Side-chain swaps in an antibody against a UPF0033 domain-containing protein

The starting design is an antibody Fv that sits across strands of a UPF0033 domain-containing protein, reaching a helix with its heavy chain and loops with its light chain. All structures and binding outcomes here are computed predictions, not measurements.

Target, possibly one domain of the protein: MSQEQQMDETADRQLDITAETCPMTFVRTRLALDRMQPGEVLQVLMKGEEPRRNVPRTATEQGHTVLEMVELPEGLTRLRLRKGPA

Starting design: VH: EVTLKESGPALVKPTQTLTLTCTFSGFSLSAGDMQVGWIRQPPGKALEWLANIFNFDFKVYNPSLKNRLTISKDTSKNQVVLTMTNMDPVDTATYYCARMKDLAFDVWGQGTMVTVSS VL: DIQMTQSPSSLSASVGDRVTITCLASEDVYSDLAWYQQKPGKAPKLLIYAASRLSSGVPSRFSGSGSGTDYTLTISSLQPEDFATYYCQQSSYKPLTFGGGTKVEIK

Predicted starting complex, target first:
Amino acid sequence: MSQEQQMDETADRQLDITAETCPMTFVRTRLALDRMQPGEVLQVLMKGEEPRRNVPRTATEQGHTVLEMVELPEGLTRLRLRKGPA
Amino acid sequence: EVTLKESGPALVKPTQTLTLTCTFSGFSLSAGDMQVGWIRQPPGKALEWLANIFNFDFKVYNPSLKNRLTISKDTSKNQVVLTMTNMDPVDTATYYCARMKDLAFDVWGQGTMVTVSS
Amino acid sequence: DIQMTQSPSSLSASVGDRVTITCLASEDVYSDLAWYQQKPGKAPKLLIYAASRLSSGVPSRFSGSGSGTDYTLTISSLQPEDFATYYCQQSSYKPLTFGGGTKVEIK
């Protein structure tokens, strides 16, 4: 099963951080969101418990909205974020 | 078949803490893209969202009530619990739990009426 | 916070009438918009999600349309069981917010 098949094609941008560890999981997510317009959707594919806890939390602290958070096989998580207005 | 049911006290005194339990069946919070939320409705008034809990224990709260609300889950019992501190007569309402799927509350509990008075 | 303004707040109609209810969001909600029906003493029931998608088991006389800030619920031929209060709700941004409701009454 390819990782491409686990991504939602309706997102405006897609980010795969499954090979990253802290702080790069946070850094790459922040950089992707910084380049997006308000209302756009970022889909994030991540692996492991630590980014699953921290990426949604930090995105919310920065004013973005968690739309979905889906468990996938092999410890993967698919996260959908809406870029906030500010 | 998906069902949810609210339970808790019908009467609470001002300043007390309200604890409500949502018991659900027919789905799992660990499966897919589902959330459970709490919504309240004062008598004769519109619906007000309180909080949602996601898979993996991620939680979001209505900012206007954030300091008074705690949402949690007990996966072993298929339950979601809402705690609301410092209750006031204006908090008198019917409290609903509901499942969110596809960004909409597609199945609701029957609701539980909570009256806050001396 | 996104304000959801429903119009009208109430209406009277006869069985067989076409009924249109509008919901105006203070900001773009990107079609993350649901419609609910609520009868007295009962929990709300989902009719429409994603602005235009019919929920399972809901009769086809109900339809939703719109995008951006402007959304509409239409009942093509009103039935006796459709006298209820209707609410819109956006899920695009926190806090999730509901409209004030539209009460549909028998004429």
């Amino acid at each position: 099963m390819s990782q491409e098949q686990q991504m939602d094609e309706t997102a405006d941008r897609q980010l795969d951080i499954t090979a990253e560890t802290c702080p790069m999981t946070f850094v790459r997510t922040r950089l992707a969101l910084d380049r997006m317009q308000p209302g756009e959707v970022l889909q994030v594919l991540m692996k492991g418990e630590e980014p699953r806890r921290n990426v949604p939390r930090t995105a919310t602290e920065q004013g973005h909205t968690v739309l979905e958070m889906v468990e996938l096989p092999e410890g993967l998580t698919r996260l959908r974020l809406r870029k906030g207005p500010a | 078949e998906v069902t949810l049911k609210e339970s808790g006290p019908a009467l609470v005194k001002p300043t007390q803490t309200l604890t409500l339990t949502c018991t659900f069946s027919g789905f799992s919070l660990s499966a897919g893209d589902m959330q459970v939320g709490w919504i309240r409705q004062p008598p004769g008034k519109a619906l007000e969202w309180l909080a949602n809990i996601f898979n993996f224990d991620f939680k979001v709260y209505n900012p206007s009530l954030k300091n008074r609300l705690t949402i949690s889950k007990d996966t072993s019992k298929n339950q979601v619990v809402l705690t609301m501190t410092n209750m006031d007569p204006v908090d008198t309402a019917t409290y609903y739990c509901a499942r969110m799927k596809d960004l909409a509350f597609d199945v609701w509990g029957q609701g539980t009426m909570v009256t806050v008075s001396s | 916070d996104i304000q959801m303004t429903q119009s009208p707040s109430s209406l009277s109609a006869s069985v067989g009438d076409r009924v249109t209810i509008t919901c105006l969001a203070s900001e773009d909600v990107y079609s993350d918009l649901a419609w609910y029906q609520q009868k007295p003493g009962k929990a709300p029931k989902l009719l429409i999600y994603a602005a235009s998608r019919l929920s399972s088991g809901v009769p086809s006389r109900f339809s939703g349309s719109g995008s951006g800030t402007d959304y509409t619920l239409t009942i093509s031929s009103l039935q006796p069981e459709d006298f209820a209060t209707y609410y819109c709700q956006q899920s695009s941004y926190k806090p999730l917010t509901f409209g004030g409701g539209t009460k549909v009454e028998i004429k």

Numbering is sequential along each chain, and antibody residues are marked heavy or light. Heavy F54, F56, F58 and L103 cover a largely nonpolar patch around target V66, L67 and M69, while heavy D33 lies near the like charge of target E68. Light Y30, D32, S92 and Y93 surround target R82. Each mutant is made from and compared with the template, the best design so far.

What do heavy G32S, light S31N and light Y93F do together? Heavy G32 grazes target M69, and light S31 has no lasting contact. Light Y93 hydrogen-bonds to the backbone of target G39 and rests on R82, G84 and P85.

Result: The modelled interaction is about unchanged, and the template stays. Light F93 still lies against target R82 and P85, which suggests that the tyrosine's hydrogen bond is dispensable.

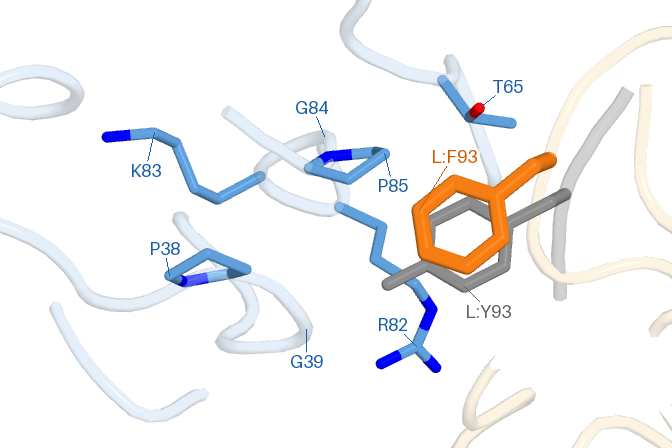
Light Y93F near target G39, R82 and P85, with the old side chain gray, the new one orange and target residues blue. In every panel, a dashed line is a polar contact in that particular model; some don't hold up in repeat predictions, and the text doesn't count them.

What about just heavy G32S, at the edge of target M69, and light S31N, which has no steady partner?

Result: The modelled interaction gets weaker, with no reliable pose, and the pair is dropped. This mutant differs from the previous one only in keeping light Y93, so phenylalanine there appears to offset the pair's cost.

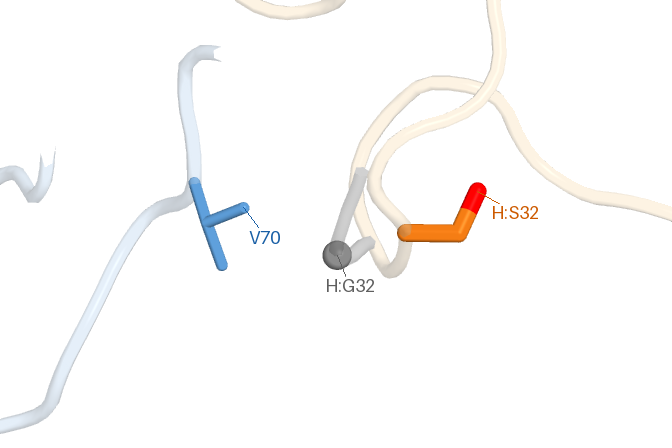
Heavy G32S beside target V70.

How does a mutant with heavy G32F, light Y30S and light D32M fare? Heavy G32 brushes target M69, light Y30 lies against target G39 and R82, and light D32 forms a salt bridge with that arginine.

Result: A much weaker modelled interaction, with no settled pose, leaves the template in place. Taking both a ring and a countercharge from target R82 is a likely cause, though the bulk of heavy F32 may also matter.

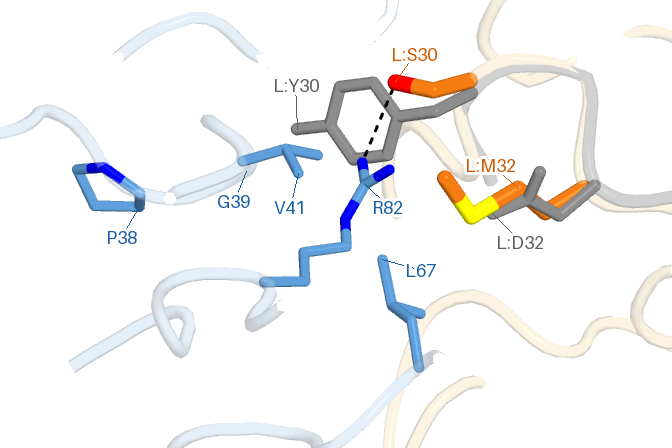
Light Y30S and D32M near target G39 and R82.

What follows from heavy M34F, heavy N55L and light Y93F? Heavy M34 makes no steady contact, heavy N55 skims target M69 and E71, and light Y93 touches target G39, R82, G84 and P85.

Result: The modelled interaction gets stronger, and this mutant becomes the template. Heavy L55 packs against target M69, V70 and E71, and light F93 against target R82 and P85. Heavy Q35 gains a hydrogen bond to the backbone of target L67, although heavy D102 now nears the like charge of target E68. Leucine plausibly extends the nonpolar cover, and the earlier comparison favors light F93, but each swap's share here is unknown.

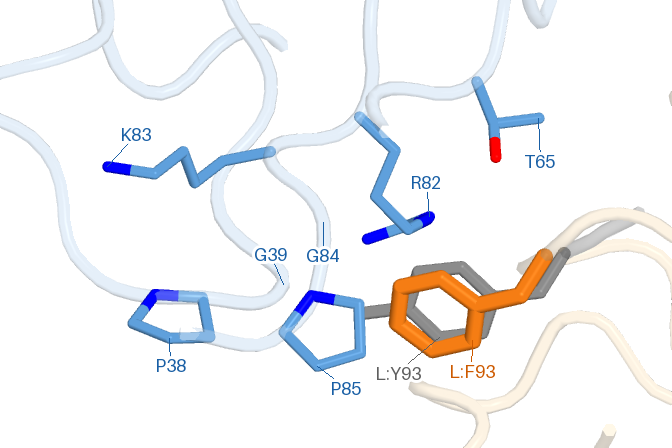
Light Y93F among target G39, R82, G84 and P85.

What happens with light D32Y and S92A? Both old residues hold target R82, the aspartate by a salt bridge and the serine by a hydrogen bond and packing.

Result: The modelled interaction weakens sharply, no dependable pose emerges, and neither swap is kept. Tyrosine lacks the charge and alanine the hydroxyl, so the arginine probably loses both polar partners.

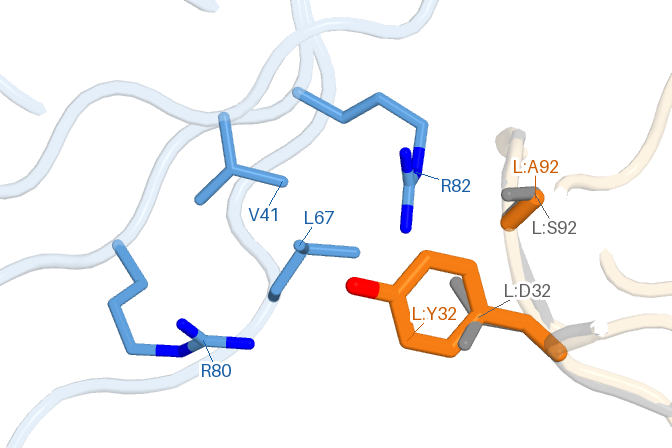
Light S92A and D32Y, laid onto the template's pose, near target R80 and R82.

What does light F93V do, where the ring lies on target R82 and P85?

Result: The modelled interaction is weaker, so phenylalanine stays. Light V93 only grazes target T65. A short, branched side chain seems unable to reach the surface that the ring covers.

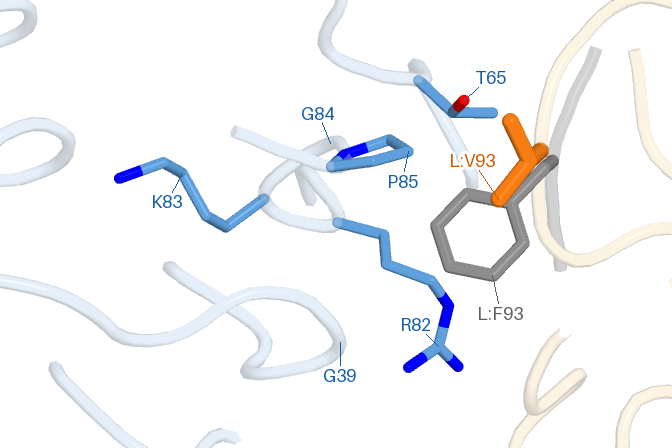
Light F93V near target T65, R82 and P85.

How do heavy F54L and F56I affect the design? Heavy F54 rests on target V66, and heavy F56 spans target R52, M69, E71 and T77.

Result: The modelled interaction gets far weaker and the pose becomes uncertain, so both rings are retained. The replacements are also nonpolar, which suggests that size or flat shape matters at one or both positions.

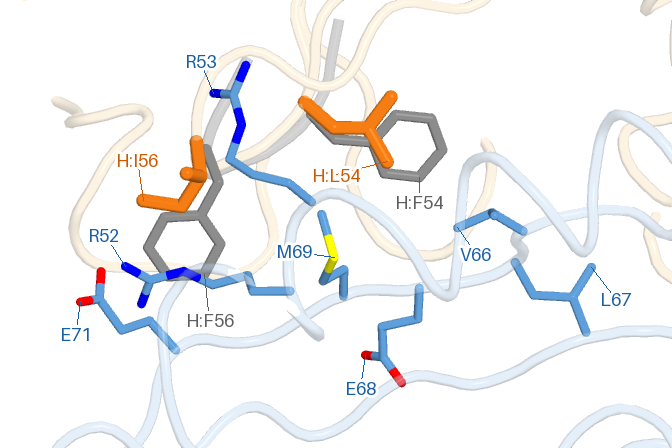
Heavy F54L and F56I near target R52, V66, M69 and E71.

What is the effect of light D32G alone, at the salt bridge with target R82?

Result: This swap greatly weakens the modelled interaction, yields no trustworthy pose and is discarded. The salt bridge looks central, although glycine may also loosen the loop. Its loss could likewise explain the earlier mutants with methionine or tyrosine here.

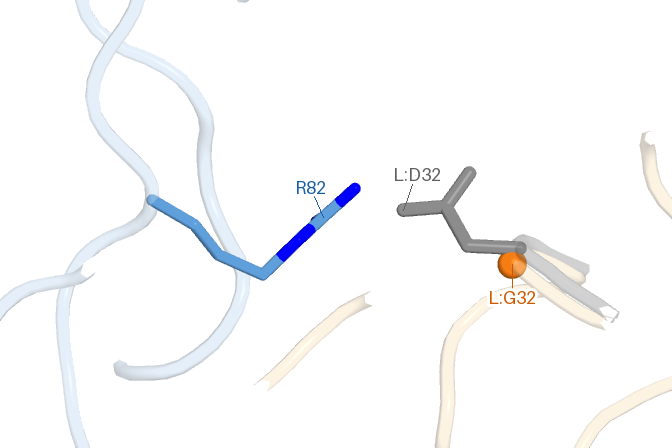
Light D32G, laid onto the template's pose, beside target R82.

And heavy F54V alone, where the ring meets target V66?

Result: The modelled interaction again becomes much weaker, with no clear placement of the antibody, and the template stands. Valine probably leaves a gap against the strand, and losing this ring may account for the mutant with heavy L54 as well.

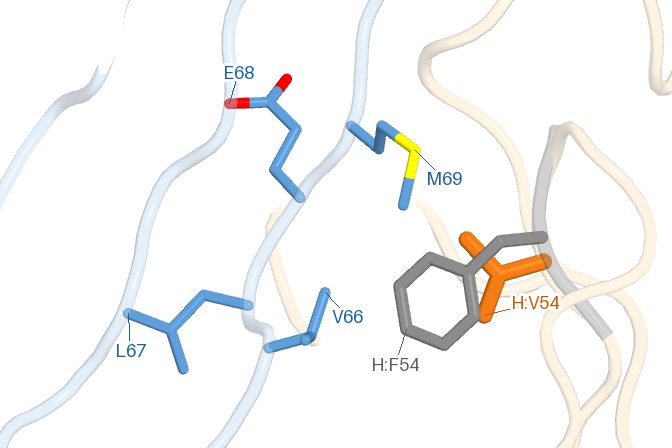
Heavy F54V beside target V66, L67, E68 and M69.

What comes of heavy D33M, Q35V and F56D? Heavy D33 touches target V70 and lies near E68, heavy Q35 hydrogen-bonds to the backbone of target L67, and heavy F56 covers target R52, M69, E71 and T77.

Result: The mutant has a far weaker modelled interaction and no reliable pose, and is set aside. Any relief of charge repulsion is presumably outweighed by losing the hydrogen bond or by putting an acid near target M69 and E71, but the swaps cannot be separated.

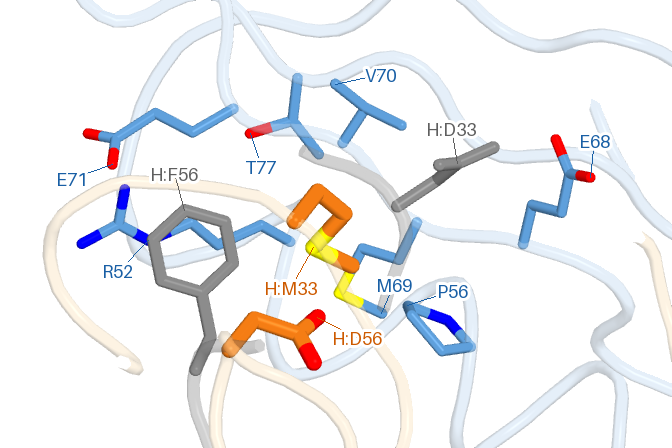
Heavy F56D and D33M, laid onto the template's pose, near target R52, E68, M69 and E71.

What if heavy D33Y is paired with light Y30D? Heavy D33 sits by target E68 and V70. Light Y30 rests on target G39 and R82 and, in this template, hydrogen-bonds to the backbone of target P38.

Result: The modelled interaction weakens greatly, the pose is unresolved, and the pair is not carried forward. Both mutants that replace light Y30 fare badly, as do both that replace heavy D33, so either swap could be responsible.

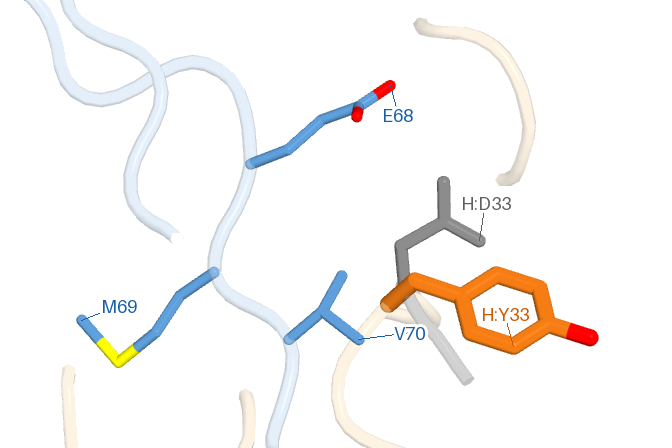
Heavy D33Y, laid onto the template's pose, beside target E68, M69 and V70.

What does the charge reversal light K94D bring? The lysine only brushes target T60 and T65.

Result: The modelled interaction gets much stronger, making this the new template. Light D94 packs against target T65 and hydrogen-bonds to it through its own backbone, while light S92 adds a backbone hydrogen bond to target R82. No new salt bridge appears, so the shorter side chain may work by letting the loop settle closer.

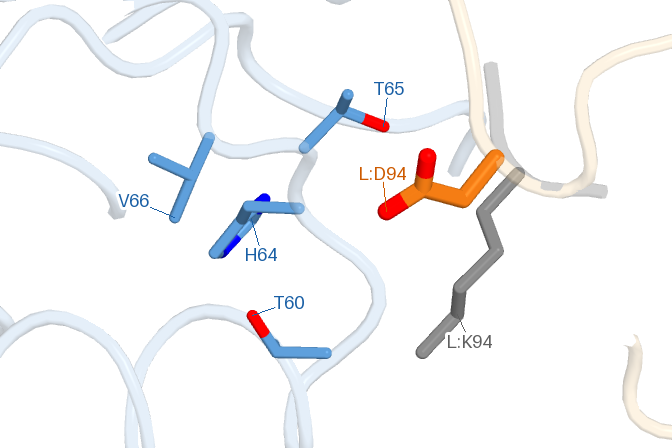
Light K94D near target T60, H64, T65 and V66.

How does the template respond to heavy F56N and light F93R? Here heavy F56 contacts target R52, M69 and E71, and light F93 contacts target G39, R82, G84 and P85.

Result: The modelled interaction is far weaker, and neither swap stays. Heavy N56 keeps the same neighbors, but light R93 retains only target P85. Heavy F54 gains contact with target E68, heavy L55 leaves target M69 and V70, and light S92 loses its backbone bond to target R82. Asparagine probably covers the methionine poorly, and the new arginine may be repelled by target R82.

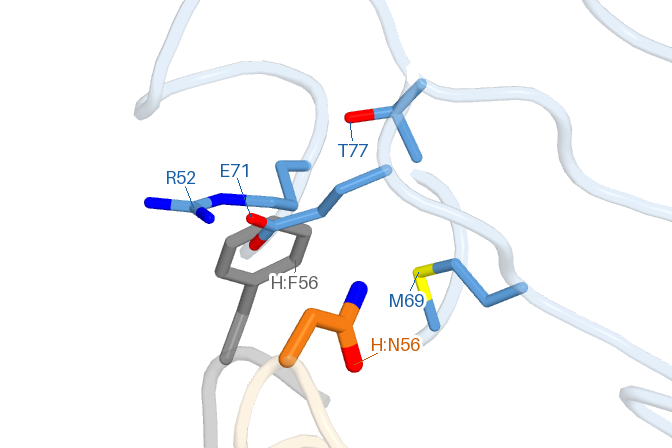
Heavy F56N among target R52, M69, E71 and T77.

What do heavy S30R, F58Y and V60N change? Heavy S30 skims target E71, heavy F58 lies on target P56, V66 and M69, and heavy V60 has no steady contact.

Result: The modelled interaction gets weaker, and the template is kept. Heavy R30 forms a salt bridge with target E71, heavy Y58 keeps the ring's contacts and adds a hydrogen bond to target T60, and heavy D33 packs against target E68. Heavy L55, however, loses target M69. The new polar bonds may not repay that loss and the cost of shedding water.

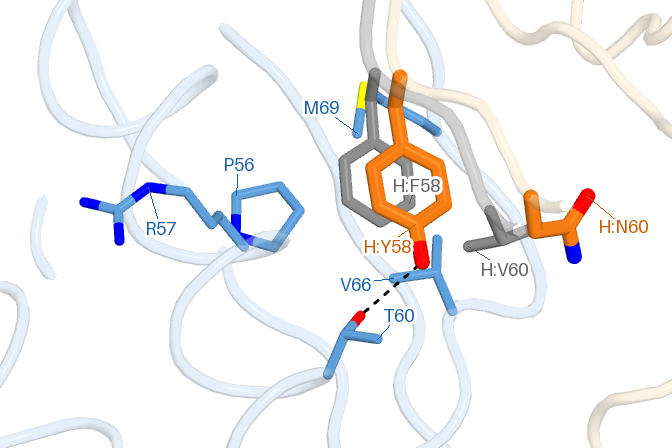
Heavy F58Y and V60N near target P56, T60, V66 and M69.

What happens with heavy L29A and light S31N? Neither old residue has a steady contact with the target.

Result: A stronger modelled interaction carries both swaps into the template. Neither new residue makes a lasting contact, so the effect seems indirect. Heavy G32 gains a backbone-to-backbone hydrogen bond with target E71, heavy F54 reaches target M69, and heavy D33 is no longer close to target E68, though heavy L55 loses target V70. Alanine may let its loop shift, but it is not tried alone.

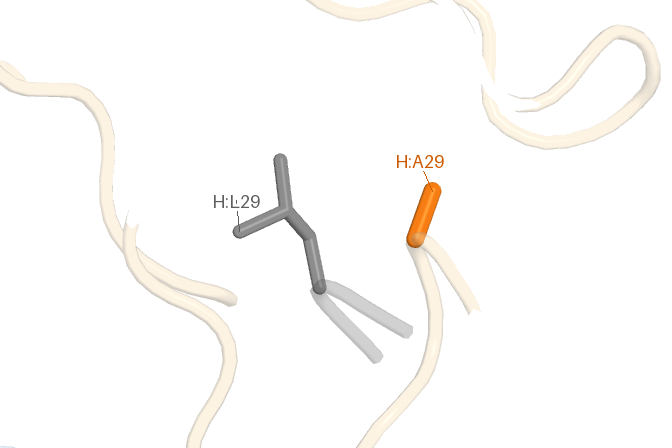
Heavy L29A, with no target residue close enough to be drawn.

What do heavy G32K, heavy L55I and light S92M do together? Heavy G32 bonds to the backbone of target E71, heavy L55 rests on target M69, and light S92 holds target R82 through both backbone and side chain.

Result: The modelled interaction becomes much weaker, with no dependable pose, and the swaps are dropped. Methionine removes a hydroxyl beside target R82, lysine may disturb a backbone shape that glycine allows, and isoleucine branches differently from leucine. Any of these could contribute.

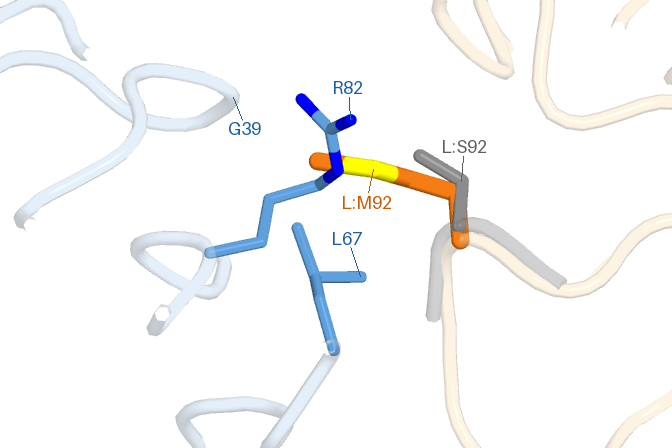
Light S92M, laid onto the template's pose, near target G39, L67 and R82.

The best design overall carries heavy L29A, M34F and N55L with light S31N, Y93F and K94D. Its modelled interaction is much stronger than the starting design's, and its interface is predicted with confidence.

Final design: VH: EVTLKESGPALVKPTQTLTLTCTFSGFSASAGDFQVGWIRQPPGKALEWLANIFLFDFKVYNPSLKNRLTISKDTSKNQVVLTMTNMDPVDTATYYCARMKDLAFDVWGQGTMVTVSS VL: DIQMTQSPSSLSASVGDRVTITCLASEDVYNDLAWYQQKPGKAPKLLIYAASRLSSGVPSRFSGSGSGTDYTLTISSLQPEDFATYYCQQSSFDPLTFGGGTKVEIK

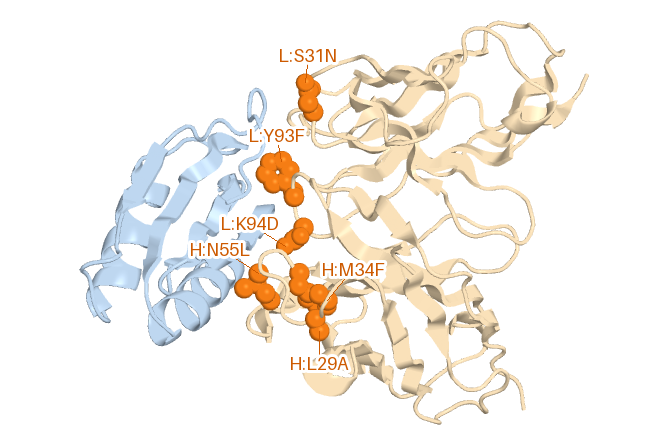
The whole final complex, with the target pale blue, the antibody pale orange and side chains that differ from the start as orange spheres.

What does this target want from a binder? Around target V66, L67 and M69, the predictions favor broad nonpolar cover: phenylalanine at heavy 54, 56 and 58, and leucine at heavy 55 and 103. The evidence is most direct for heavy F54, while heavy L103 is never varied. Around target R82, they favor an acid at light 32, a small hydrogen-bonding residue at light 92, and rings at light 30 and 93. They also favor aspartate over lysine at light 94, against target T65, and keeping glycine at heavy 32, beside the backbone of target E71.

The predictions argue against removing the salt bridge to target R82 and against trading interface rings for smaller or charged side chains. Extra polar bonds are no guarantee of a stronger modelled interaction when nearby packing suffers, whereas swaps outside the contact surface can help, probably by adjusting how the loops sit.